Target, a secretion system C-terminal sorting domain-containing protein from Bacteroidota: MNLNKAIFLVALLTVAHFSYGQFREEGFGHNSPDLIKQVQVYPNPAIEFLSLKFETPQARKVRLTVYNILGNTLEVETEIVDEHEIKLKVKELATGYYFVSVRDEQAGLRGTYKFLKR

Starting binder, a nanobody: DVQLVESGGGLVQPGGSLRLSCAASGFTFSYSAMGWFRQAPGKEREFIGAIIIAIGEIYYAVSEKGRFTISRDNSKNTLYLQMNSLRPEDTAVYYCAAETGFYYWIYEAESYQYWGQGTLVTVSS

The site centres on target strands bearing Tyr67, Tyr97, Phe99 and Thr112 alongside positively charged Arg103, Arg110 and Lys114. Numbering is sequential along each chain, and edited residues always belong to the binder. All structures and binding effects described here are computed, with none measured in an experiment.

## Variant 1

Tyr31 in CDR1 rests against target Ile69 and Tyr97 and makes a backbone hydrogen bond to target Lys114. What does phenylalanine in its place do?

Prediction: The variant is a poorer predicted binder than the start. It cannot be placed reliably on the target, so no contacts explain the cost of removing the hydroxyl.

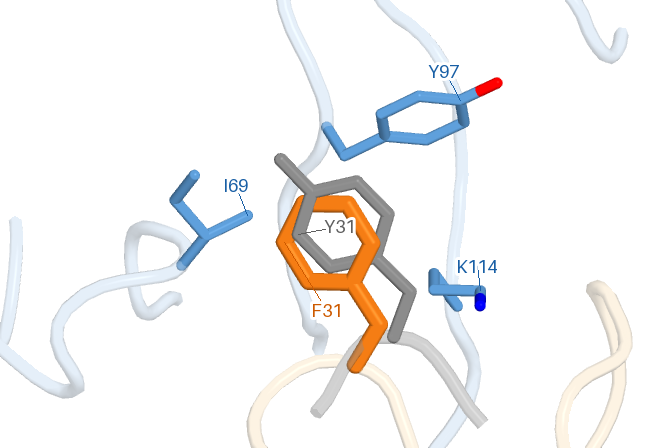
Phenylalanine (orange) in place of Tyr31 (gray), with target Ile69, Tyr97 and Lys114 (blue). Only one of the repeated predictions is pictured each time, with dashes for its possible hydrogen bonds; a bond that most other predictions lack is treated as absent in the text.

## Variant 2

In CDR2, Gly56 has no stable contact, while Tyr59 touches target Arg110 and hydrogen-bonds to target Thr112. What follows from arginine in place of both?

Prediction: The pair is predicted to weaken binding greatly, and no dependable binding position emerges. Repulsion from target arginines is plausible, though neither edit can be blamed alone.

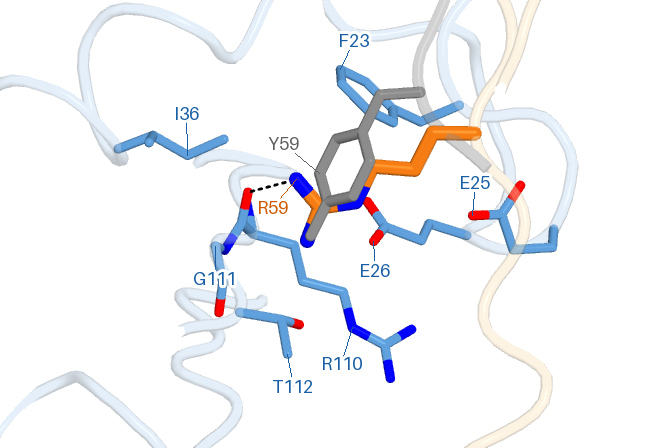
Arginine in place of Tyr59, with target Arg110 and Thr112.

## Variant 3

Glu57 forms salt bridges with target Arg103 and Arg110 and a hydrogen bond with target Thr112. How does lysine fare in its place?

Prediction: Modelled binding is much weaker, and the binder's placement is uncertain. Reversing the charge probably turns attraction to these arginines into repulsion.

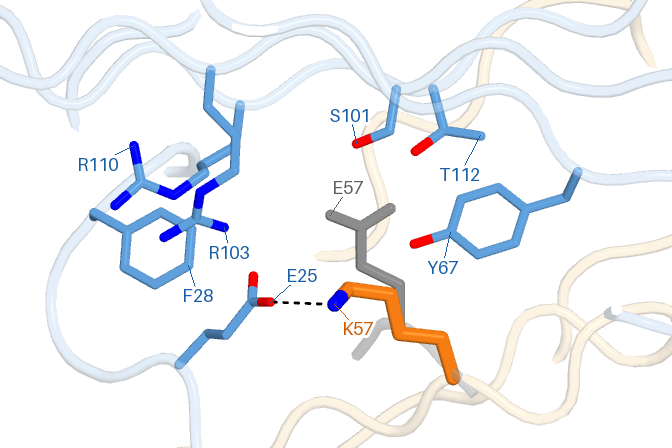
Lysine in place of Glu57, with target Arg103, Arg110 and Thr112.

## Variant 4

Tyr31 meets target Ile69 and Tyr97, and Ile106 in CDR3 meets target Ile36. What about leucine in place of Tyr31 with proline in place of Ile106?

Prediction: This far better predicted binder becomes the running best. The binder shifts: Leu31 keeps the old contacts, Pro106 has no stable partner, and binder Ile55 gains target Phe99. Leucine may fit the hydrophobic patch well and proline may stiffen CDR3, but their contributions cannot be separated.

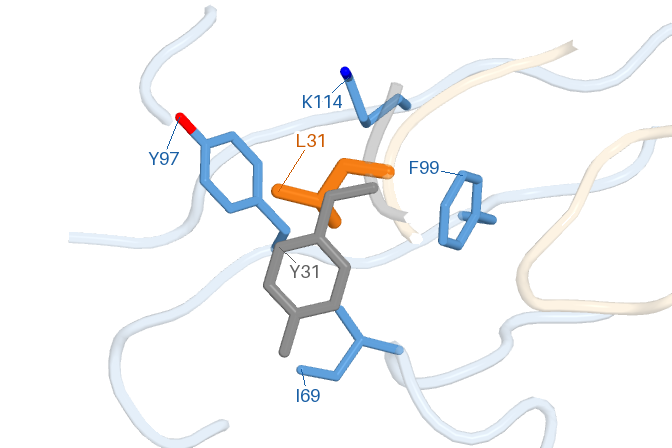
Leucine in place of Tyr31, with target Ile69, Tyr97 and Phe99.

## Variant 5

Trp105 in CDR3 lies against target Lys37. What does phenylalanine in its place do?

Prediction: Computed binding is about the same, so tryptophan stays. The binder shifts and Phe105 only grazes target Ile36, suggesting that the lysine contact contributes little.

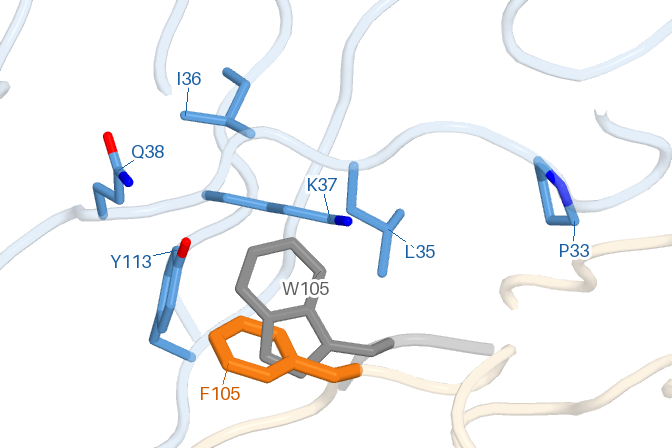
Phenylalanine in place of Trp105, with target Ile36 and Lys37.

## Variant 6

In the running best, Tyr59 leans on target Arg110. How does lysine fare in its place?

Prediction: The edit is predicted to weaken binding. Lys59 finds no lasting contact and the binder moves. Its Tyr104 gains target Ile36, but Phe102 loses a backbone hydrogen bond to target Lys114, and Trp105 leaves target Lys37. An aromatic ring probably suits the arginine better than another positive charge.

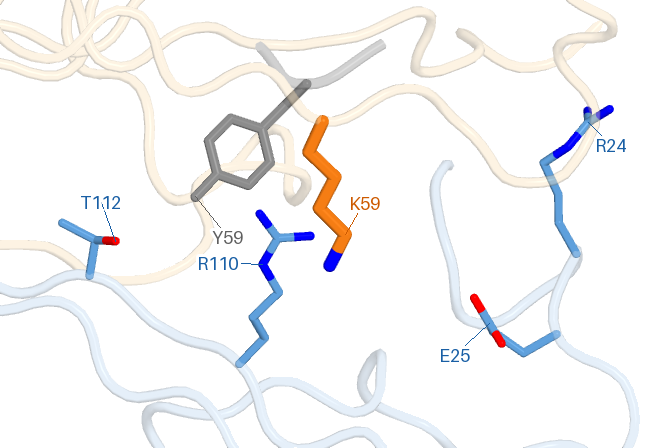
Lysine in place of Tyr59, with target Arg110 and Thr112.

## Variant 7

Trp105 still touches target Lys37. What happens with aspartate in its place?

Prediction: Aspartate is predicted to strengthen binding and joins the running best. In a shifted position, Asp105 hydrogen-bonds to target Ser32 and touches target Leu35. Binder Phe102 gains target Phe115, while binder Ile55 loses target Phe99. A small polar side chain may suit this stretch better than either aromatic one.

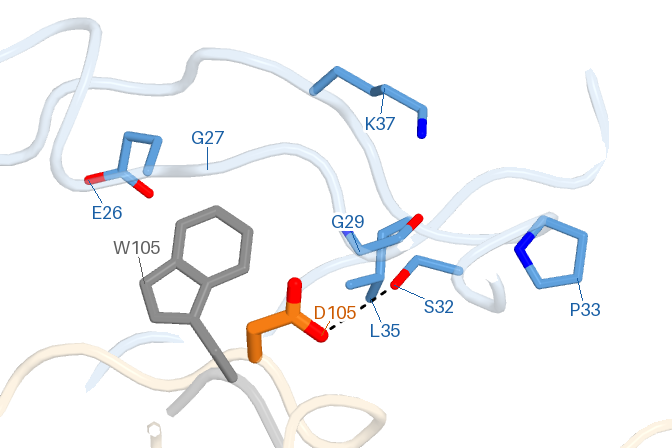
Aspartate in place of Trp105, with target Ser32, Leu35 and Lys37.

## Variant 8

Phe102 in CDR3 contacts target Asn44, Tyr97, Lys114 and Phe115, and Asp105 contacts target Ser32 and Leu35. What about valine in place of Phe102 with tryptophan in place of Asp105?

Prediction: The result is a far poorer predicted binder. It shifts, with Val102 merely brushing target Asn44, Tyr113 and Lys114, and Trp105 resting on target Leu35. Losing the ring's packing and undoing the previous gain may both contribute.

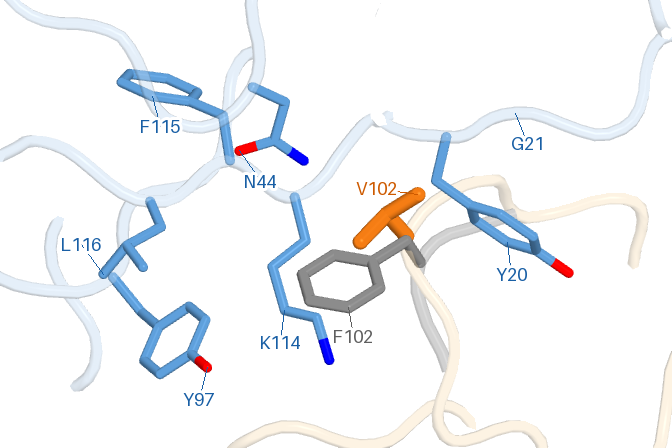
Valine in place of Phe102, with target Asn44, Tyr97, Lys114 and Phe115.

## Variant 9

Tyr59 now sits against target Leu35 and Arg110. What does histidine in its place do?

Prediction: Expected binding drops sharply. His59 keeps target Arg110 and hydrogen-bonds to target Asp34, but the binder moves. Its Glu57 loses the salt bridge to target Arg110, and its Asp105 and Pro106 lose target Ser32 and Leu35, respectively. These losses probably outweigh the new bond.

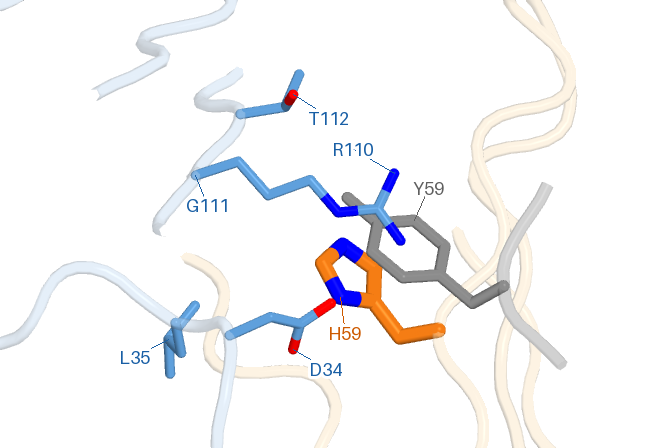
Histidine in place of Tyr59, with target Asp34, Leu35 and Arg110.

## Variant 10

Tyr103 in CDR3 touches target Glu26. How does tryptophan fare in its place?

Prediction: It is predicted to weaken binding greatly. The binder docks differently, with Trp103 against target Val39, Val41, Gly111, Thr112 and Tyr113. The larger ring may not fit the earlier arrangement, and its own packing apparently fails to compensate.

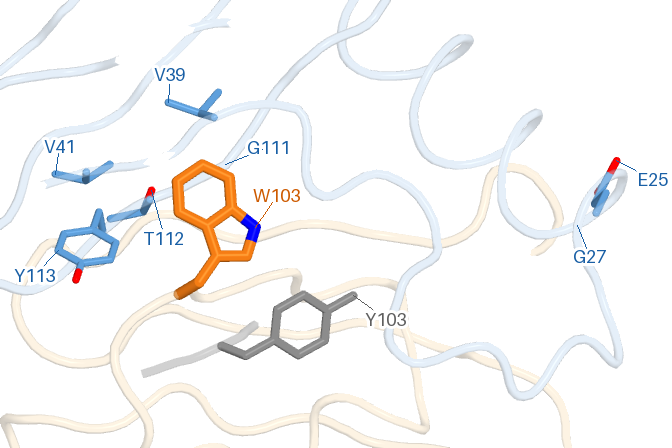
Tryptophan in place of Tyr103, with target Val39, Val41 and Tyr113.

## Variant 11

Tyr104 in CDR3 only skims target Thr112. What happens with tryptophan in its place?

Prediction: The variant is a better predicted binder and becomes the running best. Trp104 has no consistent target contact, and binder Asp105 loses its hydrogen bond to target Ser32. The contacts do not explain the gain.

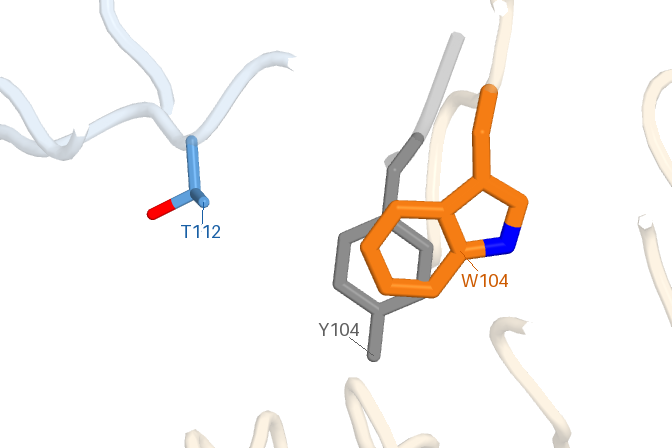
Tryptophan in place of Tyr104, with target Thr112.

## Variant 12

Glu108 in CDR3 lies against target Arg24 in a salt bridge. What does aspartate in its place do?

Prediction: Modelled binding is essentially unchanged, and glutamate stays. The shorter Asp108 touches target His30 instead, so the salt bridge appears replaceable.

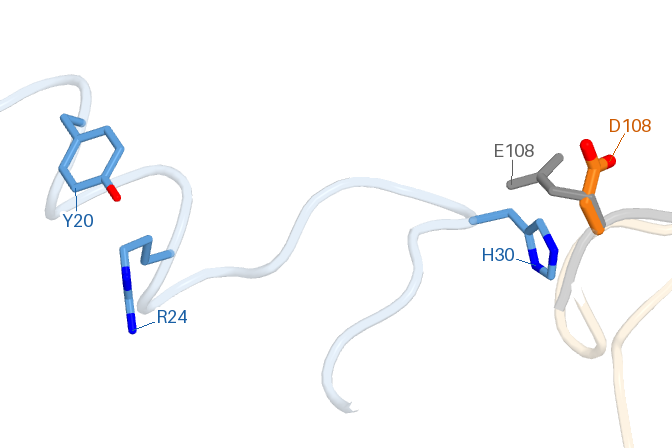
Aspartate in place of Glu108, with target Arg24 and His30.

## Variant 13

Thr100 in CDR3 makes a backbone hydrogen bond to target Lys114, and Phe102 nestles among target Asn44, Tyr97, Lys114, Phe115 and Leu116. What about isoleucine in place of Thr100 with methionine in place of Phe102?

Prediction: Together they are predicted to weaken binding. Ile100 keeps the backbone bond, but Met102 reaches only target Val41 and Asn44. Lost aromatic packing is a likely cause, although isoleucine may also matter.

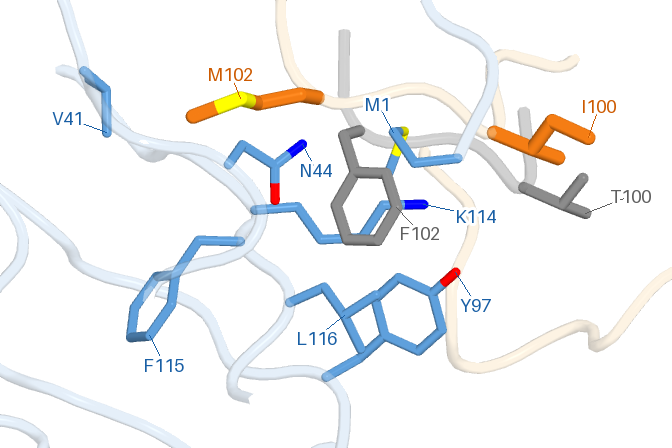
Isoleucine in place of Thr100 and methionine in place of Phe102, with target Val41, Asn44 and Lys114.

## Variant 14

Ile58 in CDR2 makes a backbone hydrogen bond to target Arg110, and Asp105 now just grazes target Leu35. What follows from aspartate in place of Ile58 with phenylalanine in place of Asp105?

Prediction: This is a much poorer predicted binder. It shifts, with Asp58 keeping the backbone bond and Phe105 meeting target Arg24. The contacts leave the cause unclear, and either edit could be responsible.

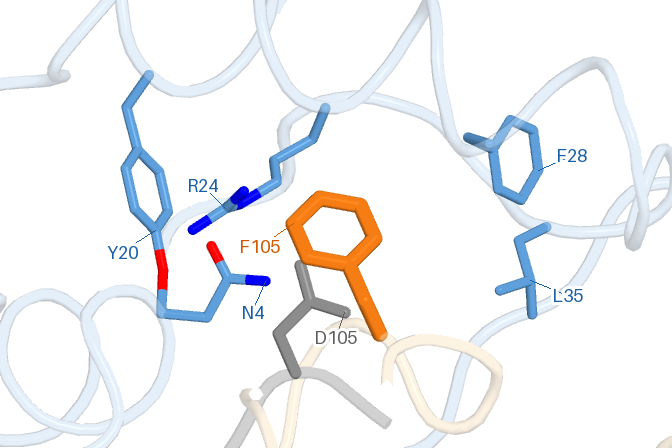
Phenylalanine in place of Asp105, with target Arg24 and Leu35.

## Variant 15

Gly101 in CDR3 makes a backbone hydrogen bond to target Lys114. How does serine fare in its place?

Prediction: Computed binding weakens. The bond persists, but binder Tyr59 loses target Leu35. Glycine may allow a loop shape that even a small side chain disturbs.

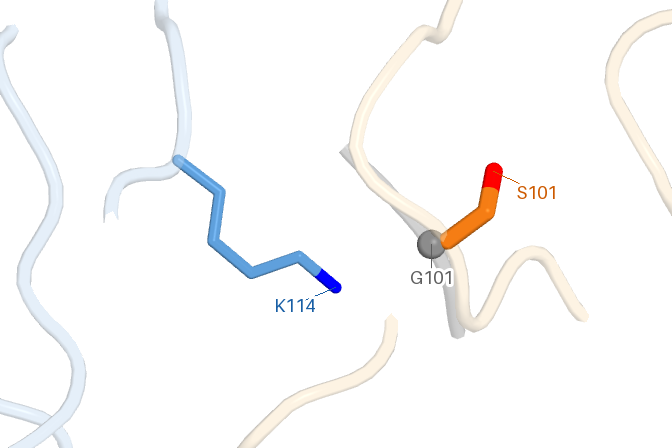
Serine in place of Gly101, with target Lys114 and the old binder overlaid on the new pose.

## Variant 16

Tyr107 in CDR3 hydrogen-bonds to target Asp34 and rests on target Leu35. What does threonine in its place do?

Prediction: Threonine is predicted to weaken binding greatly. The binder moves, bringing its Thr107 against target Ser32 and Pro33, and its Tyr59 against that same proline. Threonine has a hydroxyl but probably lacks the reach to reproduce tyrosine's contacts.

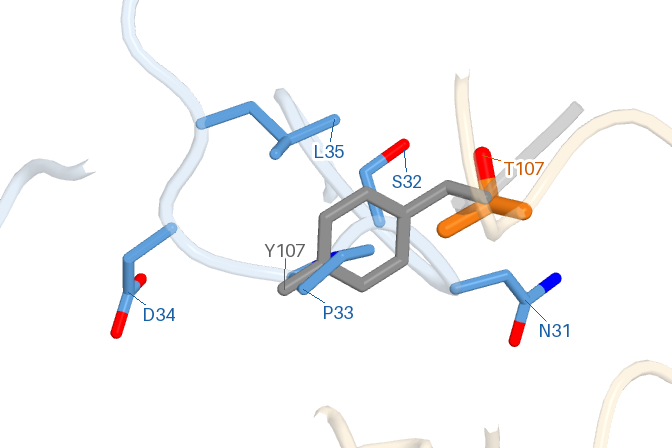
Threonine in place of Tyr107, with target Ser32, Pro33, Asp34 and Leu35.

## Variant 17

Phe102 touches target Asn44, Tyr97, Lys114, Phe115 and Leu116. What happens with valine in its place as the only edit?

Prediction: The variant is a poorer predicted binder. Val102 makes only glancing contact with target Asn44 and Lys114, and binder Tyr59 loses target Leu35. Valine seems too small to span the surface that the ring covers.

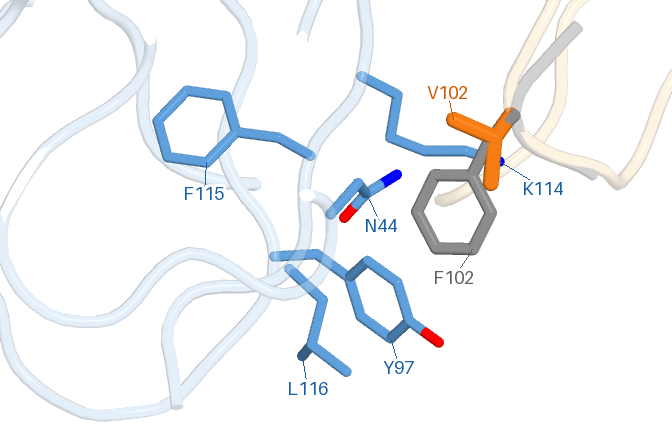
Valine in place of Phe102, with target Asn44, Tyr97 and Lys114.

## Variant 18

Tyr107 has its hydrogen bond to target Asp34 and its contact with target Leu35. How does phenylalanine fare in its place?

Prediction: Expected binding falls steeply. The binder shifts, its Phe107 settles on target Pro33, and its Tyr59 loses target Leu35. Taken with the threonine result, this suggests that the position needs both ring and hydroxyl.

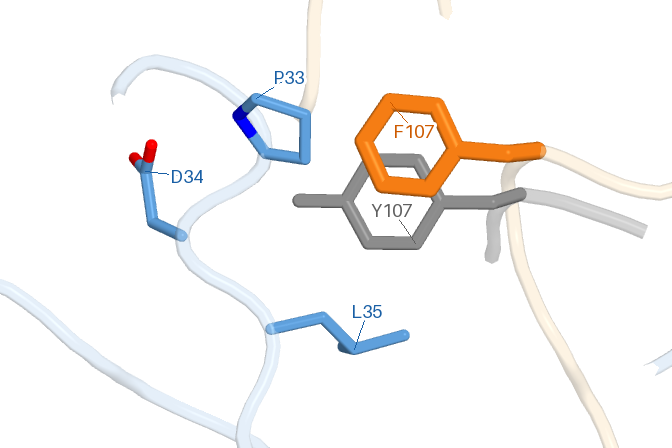
Phenylalanine in place of Tyr107, with target Pro33, Asp34 and Leu35.

## What the target wants

The overall best is variant 11, a far better predicted binder than the start, with a confidently modelled interface. It carries Leu31, Trp104, Asp105 and Pro106.

Final sequence: DVQLVESGGGLVQPGGSLRLSCAASGFTFSLSAMGWFRQAPGKEREFIGAIIIAIGEIYYAVSEKGRFTISRDNSKNTLYLQMNSLRPEDTAVYYCAAETGFYWDPYEAESYQYWGQGTLVTVSS

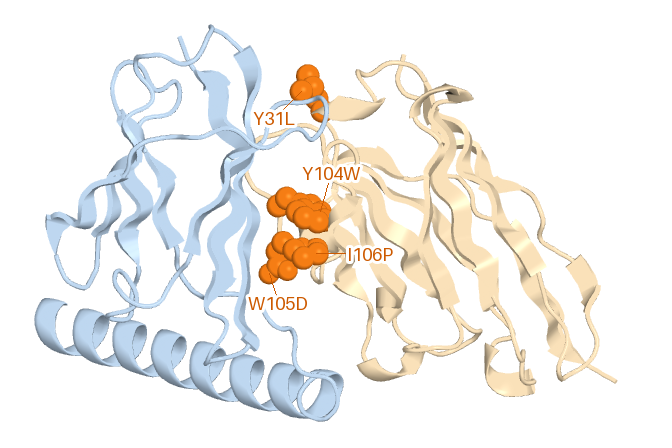
The final complex, with the target pale blue, the binder pale orange and side chains that differ from the start as orange spheres.

In CDR2, the predictions favor acidic Glu57 facing target Arg103, and Tyr59 against target Leu35 and Arg110. Binder Ile52, Ala54 and Ile55 add nonpolar contacts around target Phe99 and Tyr67, though no variant tests them.

In CDR3, they favor Gly101 beside target Lys114, aromatic Phe102 across the patch around target Tyr97 and Phe115, and Tyr107 reaching target Asp34. Aspartate is preferred to tryptophan at binder position 105, and Trp104 helps for reasons the contacts do not reveal. Binder Leu31 and Pro106 are supported only as a pair, while position 108 accepts either acid.

The predictions argue against positive charge at binder positions 57 and 59, histidine at 59, phenylalanine at 31, serine at 101, valine at 102, tryptophan at 103, and removing either the ring or the hydroxyl at 107.